A binder to this site on small ribosomal subunit protein uS3 has to cope with a helical surface where hydrophobic side chains lie among charged ones of both signs. Covering the former tends to strip water from the latter, which then need partners of their own. The binder here is a nanobody. Every structure is modelled, and every judgement of binding comes from a calculation on the interface, with nothing measured.

The target sequence is: MALEKKFVKEAIRDRDIEEFLAKSFARAGYSHSEIQRTPLSIRITVYAHKPGIIIGRGGKNIDTMIETLKDEFGFENPQLDVQEVRVPDLDPFIISKWIVSAIERGINYKRVAHLALERVMGAGAVGVALRIAGKIGGDMARIEKFSEGYLKYSGEPAETDVKTAYAQANVKLGTIGVQVRILTEPPKELELLKKIEKIKDEKVEKEIEEEVKEESEEKKEVEEVGNNKEKTDKGND

The starting nanobody, our first baseline, is: QLQLVESGGGLVQAGGSMRLSCAASRNILFQPLGWHRQAPGKQRELVAKIEGDSTDYADSVKGRFTISRDNTKNTVYLQMNSLKVEDTAVYYCAAKSFGRSSYYWGQGTQVTVSS

Computed backbone of the complex, before any changes:
Amino acid sequence: MALEKKFVKEAIRDRDIEEFLAKSFARAGYSHSEIQRTPLSIRITVYAHKPGIIIGRGGKNIDTMIETLKDEFGFENPQLDVQEVRVPDLDPFIISKWIVSAIERGINYKRVAHLALERVMGAGAVGVALRIAGKIGGDMARIEKFSEGYLKYSGEPAETDVKTAYAQANVKLGTIGVQVRILTEPPKELELLKKIEKIKDEKVEKEIEEEVKEESEEKKEVEEVGNNKEKTDKGND
Amino acid sequence: QLQLVESGGGLVQAGGSMRLSCAASRNILFQPLGWHRQAPGKQRELVAKIEGDSTDYADSVKGRFTISRDNTKNTVYLQMNSLKVEDTAVYYCAAKSFGRSSYYWGQGTQVTVSS
Repeated sequence: MALEKKFVKEAIRDRDIEEFLAKSFARAGYSHSEIQRTPLSIRITVYAHKPGIIIGRGGKNIDTMIETLKDEFGFENPQLDVQEVRVPDLDPFIISKWIVSAIERGINYKRVAHLALERVMGAGAVGVALRIAGKIGGDMARIEKFSEGYLKYSGEPAETDVKTAYAQANVKLGTIGVQVRILTEPPKELELLKKIEKIKDEKVEKEIEEEVKEESEEKKEVEEVGNNKEKTDKGND
Repeated sequence: QLQLVESGGGLVQAGGSMRLSCAASRNILFQPLGWHRQAPGKQRELVAKIEGDSTDYADSVKGRFTISRDNTKNTVYLQMNSLKVEDTAVYYCAAKSFGRSSYYWGQGTQVTVSS
């Protein structure tokens, strides 16, 4: 009973911190934050595309954020770390918020979903899967799935290989849930299969090149006149 | 605790202009800030808000009022142009409290617009 109320209060507070950081660092390409609580302190790790905007000139912005966190949330000595999101279009947190924003602006959810698949795959993802749930096509709630790449056909790679994020869109008909799952590196088993196929294909290509070379040497021996020399420059004008 | 102190109110003729200031007791770079007003016998209403680079205004003041801030001075401003008699109210500076269930409020400054 008391432990359950403590977890709920901490979850609400963590959501408030996340929301605050998301709004404060929106221009930095904010992805998400990780909050680690210890008995004596709190460590917050902020993930963003442009960490320099979060840190600010001479650390001015990050120092101000630490001061604000102390005043707003009562932390005695908060630690704030910043990590770079190198490719935002491969970050499920950034993509999920982009989808939500588009849906809230009234863009057709199927169009948004297909644009998101293109955007993520174009950034070099191995696979992407989206789930959009709610009253998306009428009065009845339903789930629609969109996928591309490896995640289109596979059952489920190990969950540690796939990065997942959730977001919610608030529209007139209610709440629409968005799940984004992105695979940025091939599963270990798939890499082994591709290496085996590459080795096989290279052997075939070498055999073909050797046969072509042998045939070319036979034709060159028979046609020792410079036929290749006659083909130059006459046709190029 | 964040403290807010308004200044710049007073009496002005209709069609005139006035600028309100709100001094904050600490750096407000990451605080969503706003101005509210309460006319006699009416509920307090949002006039303008600023969060980051985004601003928003009540329909009744859009195009006439401008909210801005100077983070180096920890100050929020409300520039009020083309003032009308119905703009007469006590104007309050407000900042959103993320760690609490309420806002930080100033004490208010009276703006009176005479015809």

Residues are numbered sequentially along each chain, without an antibody scheme. In the starting model, CDR1 and CDR3 make most of the contacts, while CDR2 reaches the target's Lys23 and Arg27.

The first step is R26Y in CDR1, and the variant is predicted to bind far more weakly. Arg26 lies against the target's Asp71 and forms salt bridges with both Asp71 and Glu72. With tyrosine, the nanobody cannot be placed reliably, so there are no new contacts to read. Losing a positive charge beside two carboxylates is a plausible cause.

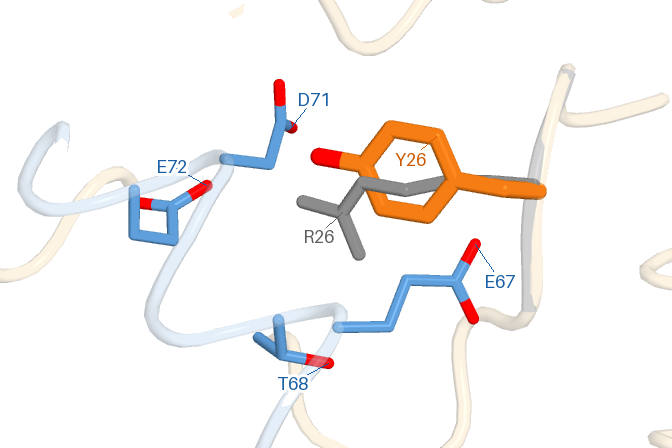
R26Y is laid onto the earlier design's pose, with the old side chain in gray, the new one in orange, and target residues including Asp71 and Glu72 in blue. Only one of the repeated predictions is pictured each time, with dashes for its possible hydrogen bonds; the description keeps to bonds found in a majority of the models.

F30Y, in the same loop, is strongly disfavored by the calculation. Phe30 nestles among the target's Phe20, Ser24, Phe25, Asn61, Thr64 and Met65, whereas the variant has no trustworthy pose. Tyrosine adds only a hydroxyl, which suggests that this pocket lacks either the room or a hydrogen-bond partner for it.

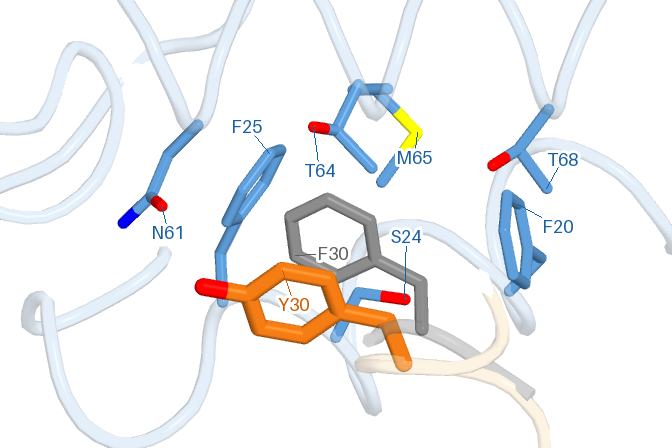
F30Y is overlaid on the earlier pose, among target residues including Phe20, Phe25 and Met65.

With F30E, predicted binding is again much worse than the baseline's, and the placement is uncertain. Glutamate removes the ring and would bring a charge up against the target's Phe20, Phe25 and Met65, where shedding its water is probably costly.

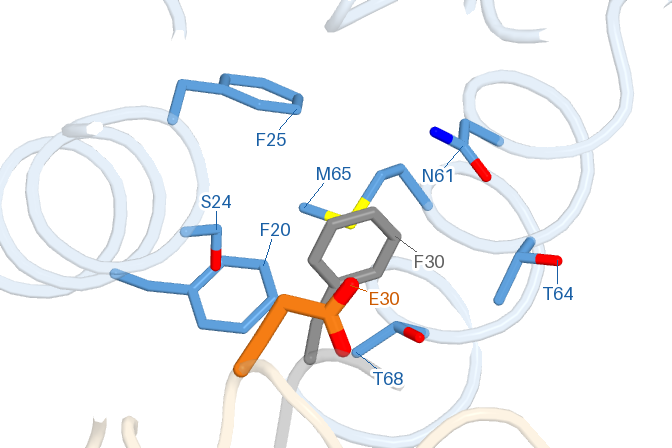
F30E is shown with the target's Phe20, Phe25, Thr64 and Met65.

F30M is also predicted to bind far more weakly, and gives no dependable pose. Methionine is hydrophobic, so that property alone seems insufficient. A flexible chain probably cannot reproduce the fit of a flat, rigid ring against the target's phenylalanines. Phe30 stays.

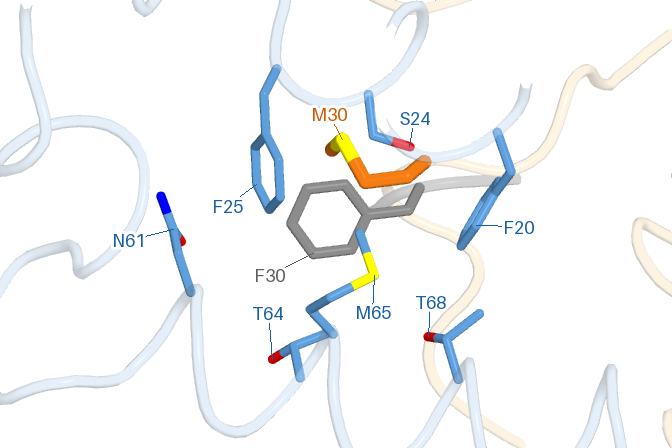
F30M is placed on the earlier pose beside the target's Phe20, Phe25 and Met65.

In CDR3, G99H leaves predicted binding about the same. Glycine makes a backbone hydrogen bond to the target's Glu72, while histidine instead rests against Arg13 and Phe73. Elsewhere, the nanobody's Leu2 gains a backbone hydrogen bond to the target's Asp71. The gains and the loss may cancel, and the mutation is not kept.

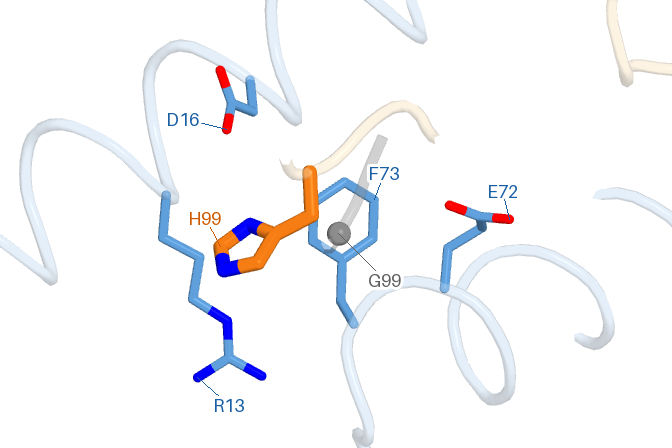
G99H is shown with the target's Arg13, Asp16, Glu72 and Phe73.

The calculation is similarly indifferent to D53L in CDR2. Asp53 touches the target's Arg27 and pairs with its charge, whereas leucine finds no lasting contact. The bond from Leu2 appears again, and the nanobody's Phe98 loses touch with the target's Phe73. The salt bridge seems to be worth little, as is common for ion pairs open to water. The baseline is unchanged.

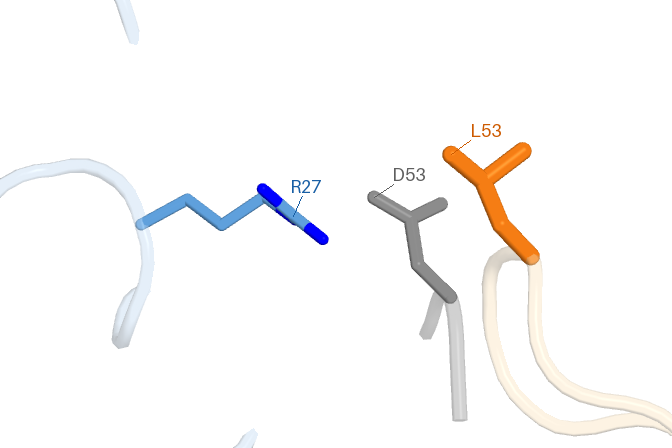
D53L is shown beside the target's Arg27.

The next step, F98W in CDR3, is predicted to bind more tightly and becomes the baseline. Phenylalanine contacts the target's Phe20 and Phe73 and makes a backbone hydrogen bond to Glu72. Tryptophan keeps all of this and also spreads over Glu19, Lys23 and Glu72, although the nanobody's Phe30 gives up its contact with Asn61. The likely benefit is the broader ring, which can cover both the aromatic patch and the carbon stems of the charged residues around it.

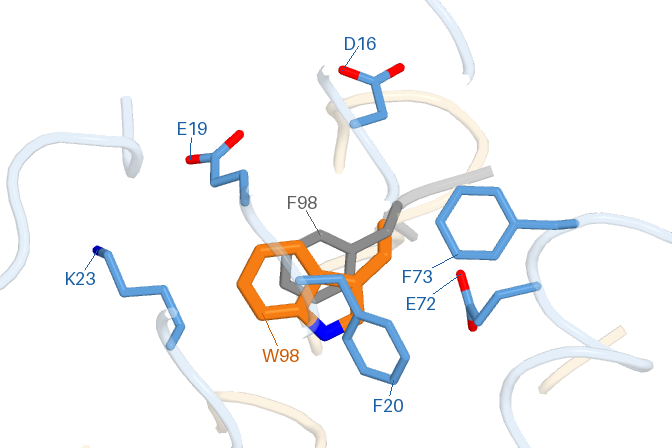
F98W is shown among target residues including Glu19, Phe20, Lys23 and Phe73.

On this background, D53P makes no appreciable difference to the prediction and is set aside. Asp53 now only grazes the target's Arg27, and proline settles against it. As with leucine, removing the charge seems to cost little.

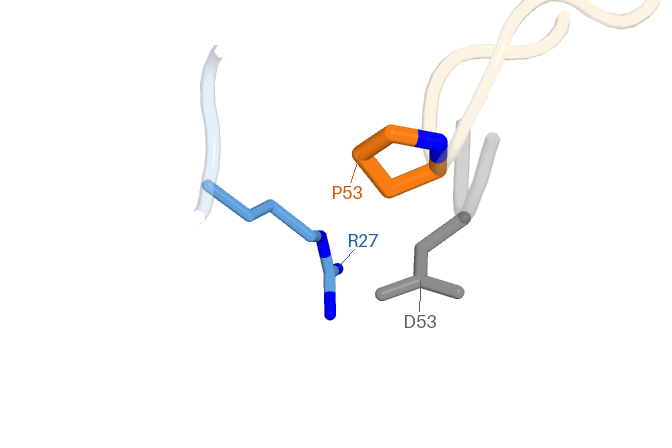
D53P is shown next to the target's Arg27.

W98L is predicted to bind worse. Leucine still reaches the target's Phe20, Glu72 and Phe73 and keeps the backbone hydrogen bond, but it falls short of Glu19 and Lys23. The neighboring Gly99 also loses its backbone bond to Glu72. This supports the idea that position 98 benefits from breadth, and tryptophan remains.

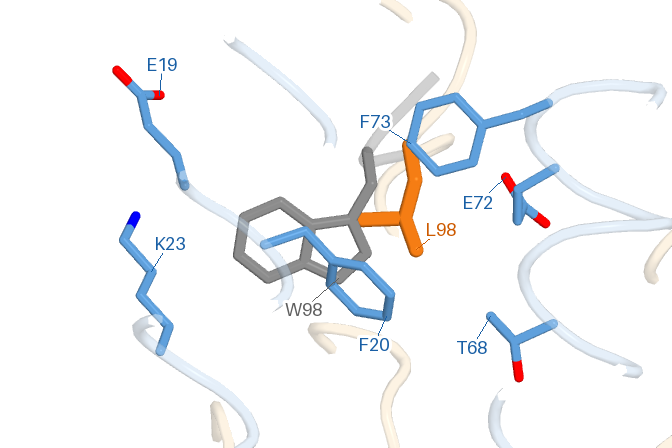
W98L is shown with the target's Glu19, Phe20, Lys23, Glu72 and Phe73.

The calculation disfavors K96S, also in CDR3. Lys96 sits near the like charge of the target's Lys23 in the starting model, but in the current baseline it forms a salt bridge with Glu19. Serine loses that pairing and merely brushes Glu72. The nanobody's Leu29 and Phe30 pick up contacts with the target's Asn61, apparently too little to compensate, so lysine is retained.

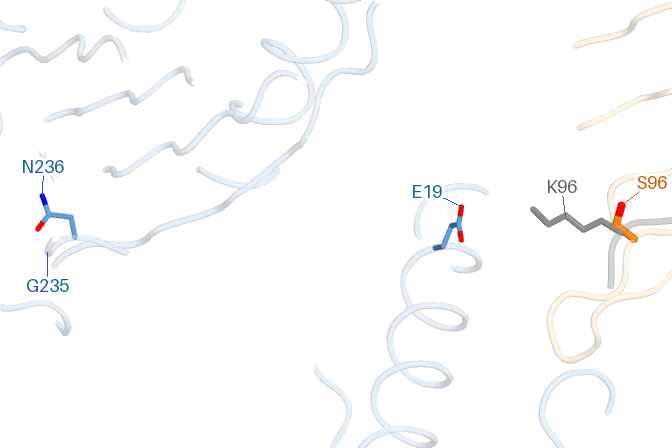
K96S is shown with the target's Glu19, Gly235 and Asn236.

Further along CDR3, S101R is predicted to bind better and joins Trp98 in the baseline. Serine scarcely reaches the target's Asp16, while arginine lies against it and forms a salt bridge. With no contacts changing elsewhere, the added reach and complementary charge are the natural explanation.

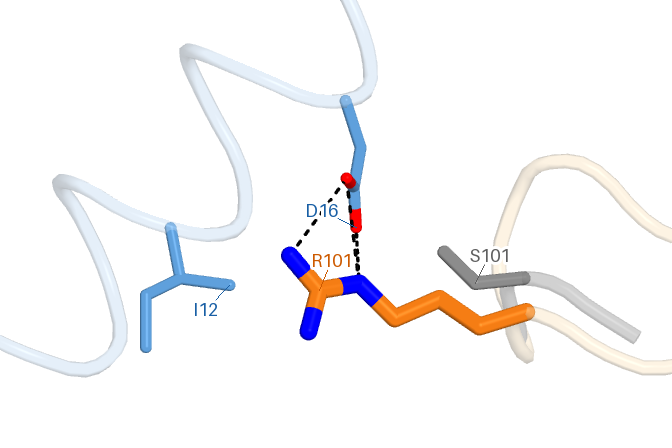
S101R is shown with the target's Ile12 and Asp16.

Reversing that charge with R101D gives a variant predicted to bind more weakly. The packing and salt bridge with the target's Asp16 disappear, and aspartate holds no stable contact in their place. It is probably both too short and repelled by the nearby carboxylate.

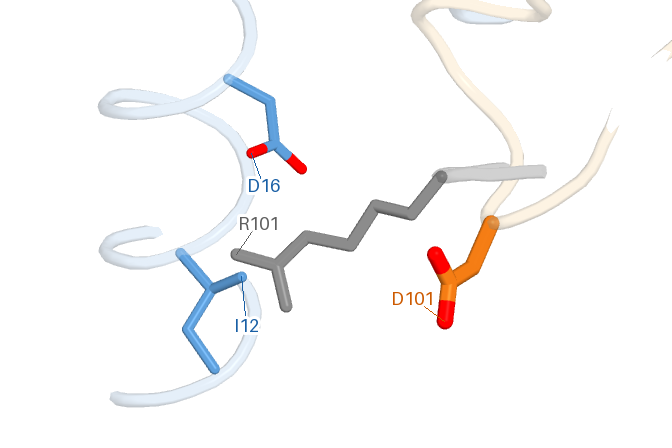
R101D is shown near the target's Ile12 and Asp16.

Back in CDR1, R26S is disfavored by the calculation. Serine makes only glancing contact with the target's Asp71, and the salt bridges to Asp71 and Glu72 are gone. The nanobody's Asn27 also loses a hydrogen bond to the target's Glu67, and Trp98 no longer packs against Glu72. Since neither a large nor a small neutral residue stands in for Arg26, its charge probably matters, and it stays.

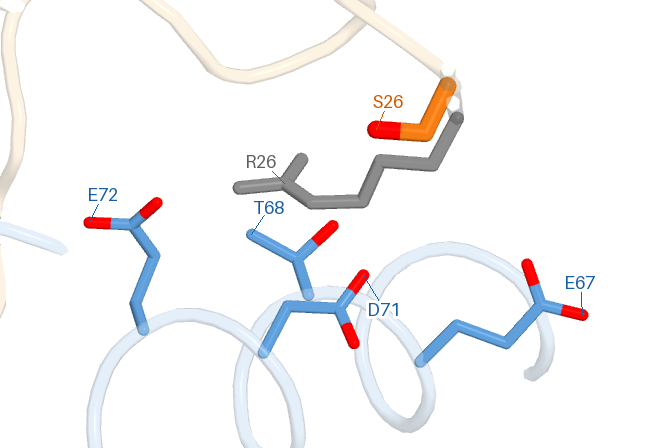
R26S is shown with the target's Glu67, Thr68, Asp71 and Glu72.

R101Y is predicted to bind worse than the baseline. Tyrosine still lies against the target's Asp16, but offers a neutral hydrogen bond in place of the salt bridge. Taken with serine and aspartate, this suggests that reaching Asp16 is only part of the job and that positive charge supplies the rest. Arg101 is kept.

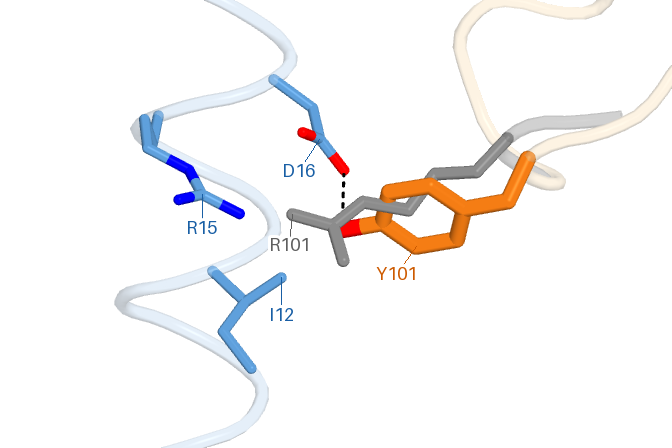
R101Y is shown with the target's Ile12, Arg15 and Asp16.

Q31Y in CDR1 is favored by the calculation and is carried forward. Glutamine hydrogen-bonds to the target's Glu72, and tyrosine does the same while laying its ring against Thr68 and Glu72. The loop's other contacts shift: Asn27 trades hydrogen bonds to the target's Glu67 and Thr68 for one to Thr64, and Arg26 loses its salt bridge to Glu72 but keeps Asp71. The added packing presumably outweighs those losses.

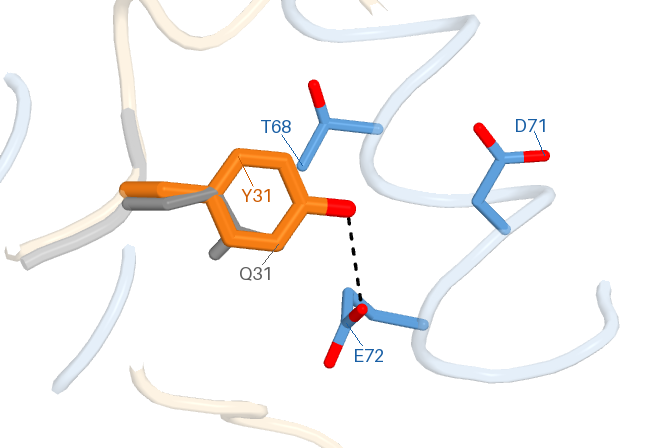
Q31Y is shown with the target's Thr68, Asp71 and Glu72.

The highest-ranked design of the series combines Q31Y, F98W and S101R. It is predicted to bind far better than the start, and its interface is modelled with confidence.

Its sequence is: QLQLVESGGGLVQAGGSMRLSCAASRNILFYPLGWHRQAPGKQRELVAKIEGDSTDYADSVKGRFTISRDNTKNTVYLQMNSLKVEDTAVYYCAAKSWGRRSYYWGQGTQVTVSS

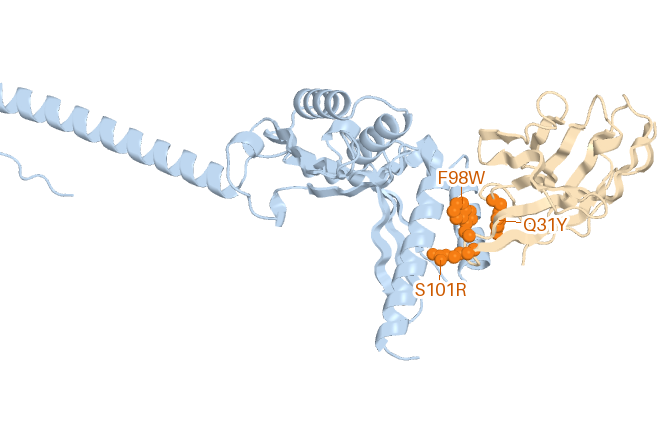
The whole final complex is shown with the target in pale blue, the nanobody in pale orange, and the side chains that differ from the start as orange spheres.

Against this target, the predictions favor an aromatic core flanked by positive charges. The nanobody's position 30 does best with phenylalanine, set among the target's Phe20, Phe25 and Met65. Position 98 prefers the broad ring of tryptophan over Phe20, Phe73 and their charged neighbors, and position 31 prefers a tyrosine that both packs and hydrogen-bonds. The target's Glu72 is the polar hub, bonded to the nanobody's Tyr31, Ser97 and Tyr104 and to the backbone at Trp98 and Gly99.

Around that core, the calculation favors arginine at 26 for the target's Asp71 and at 101 for Asp16. It also prefers lysine to serine at 96, although the bridge to Glu19 is not among the final model's contacts. Position 53 tolerates leucine or proline, and 99 tolerates histidine, without predicted gain. The changes to avoid, as far as these predictions go, are a polar or flexible side chain at 30, a smaller one at 98, and loss of the positive charge at 26, 96 or 101.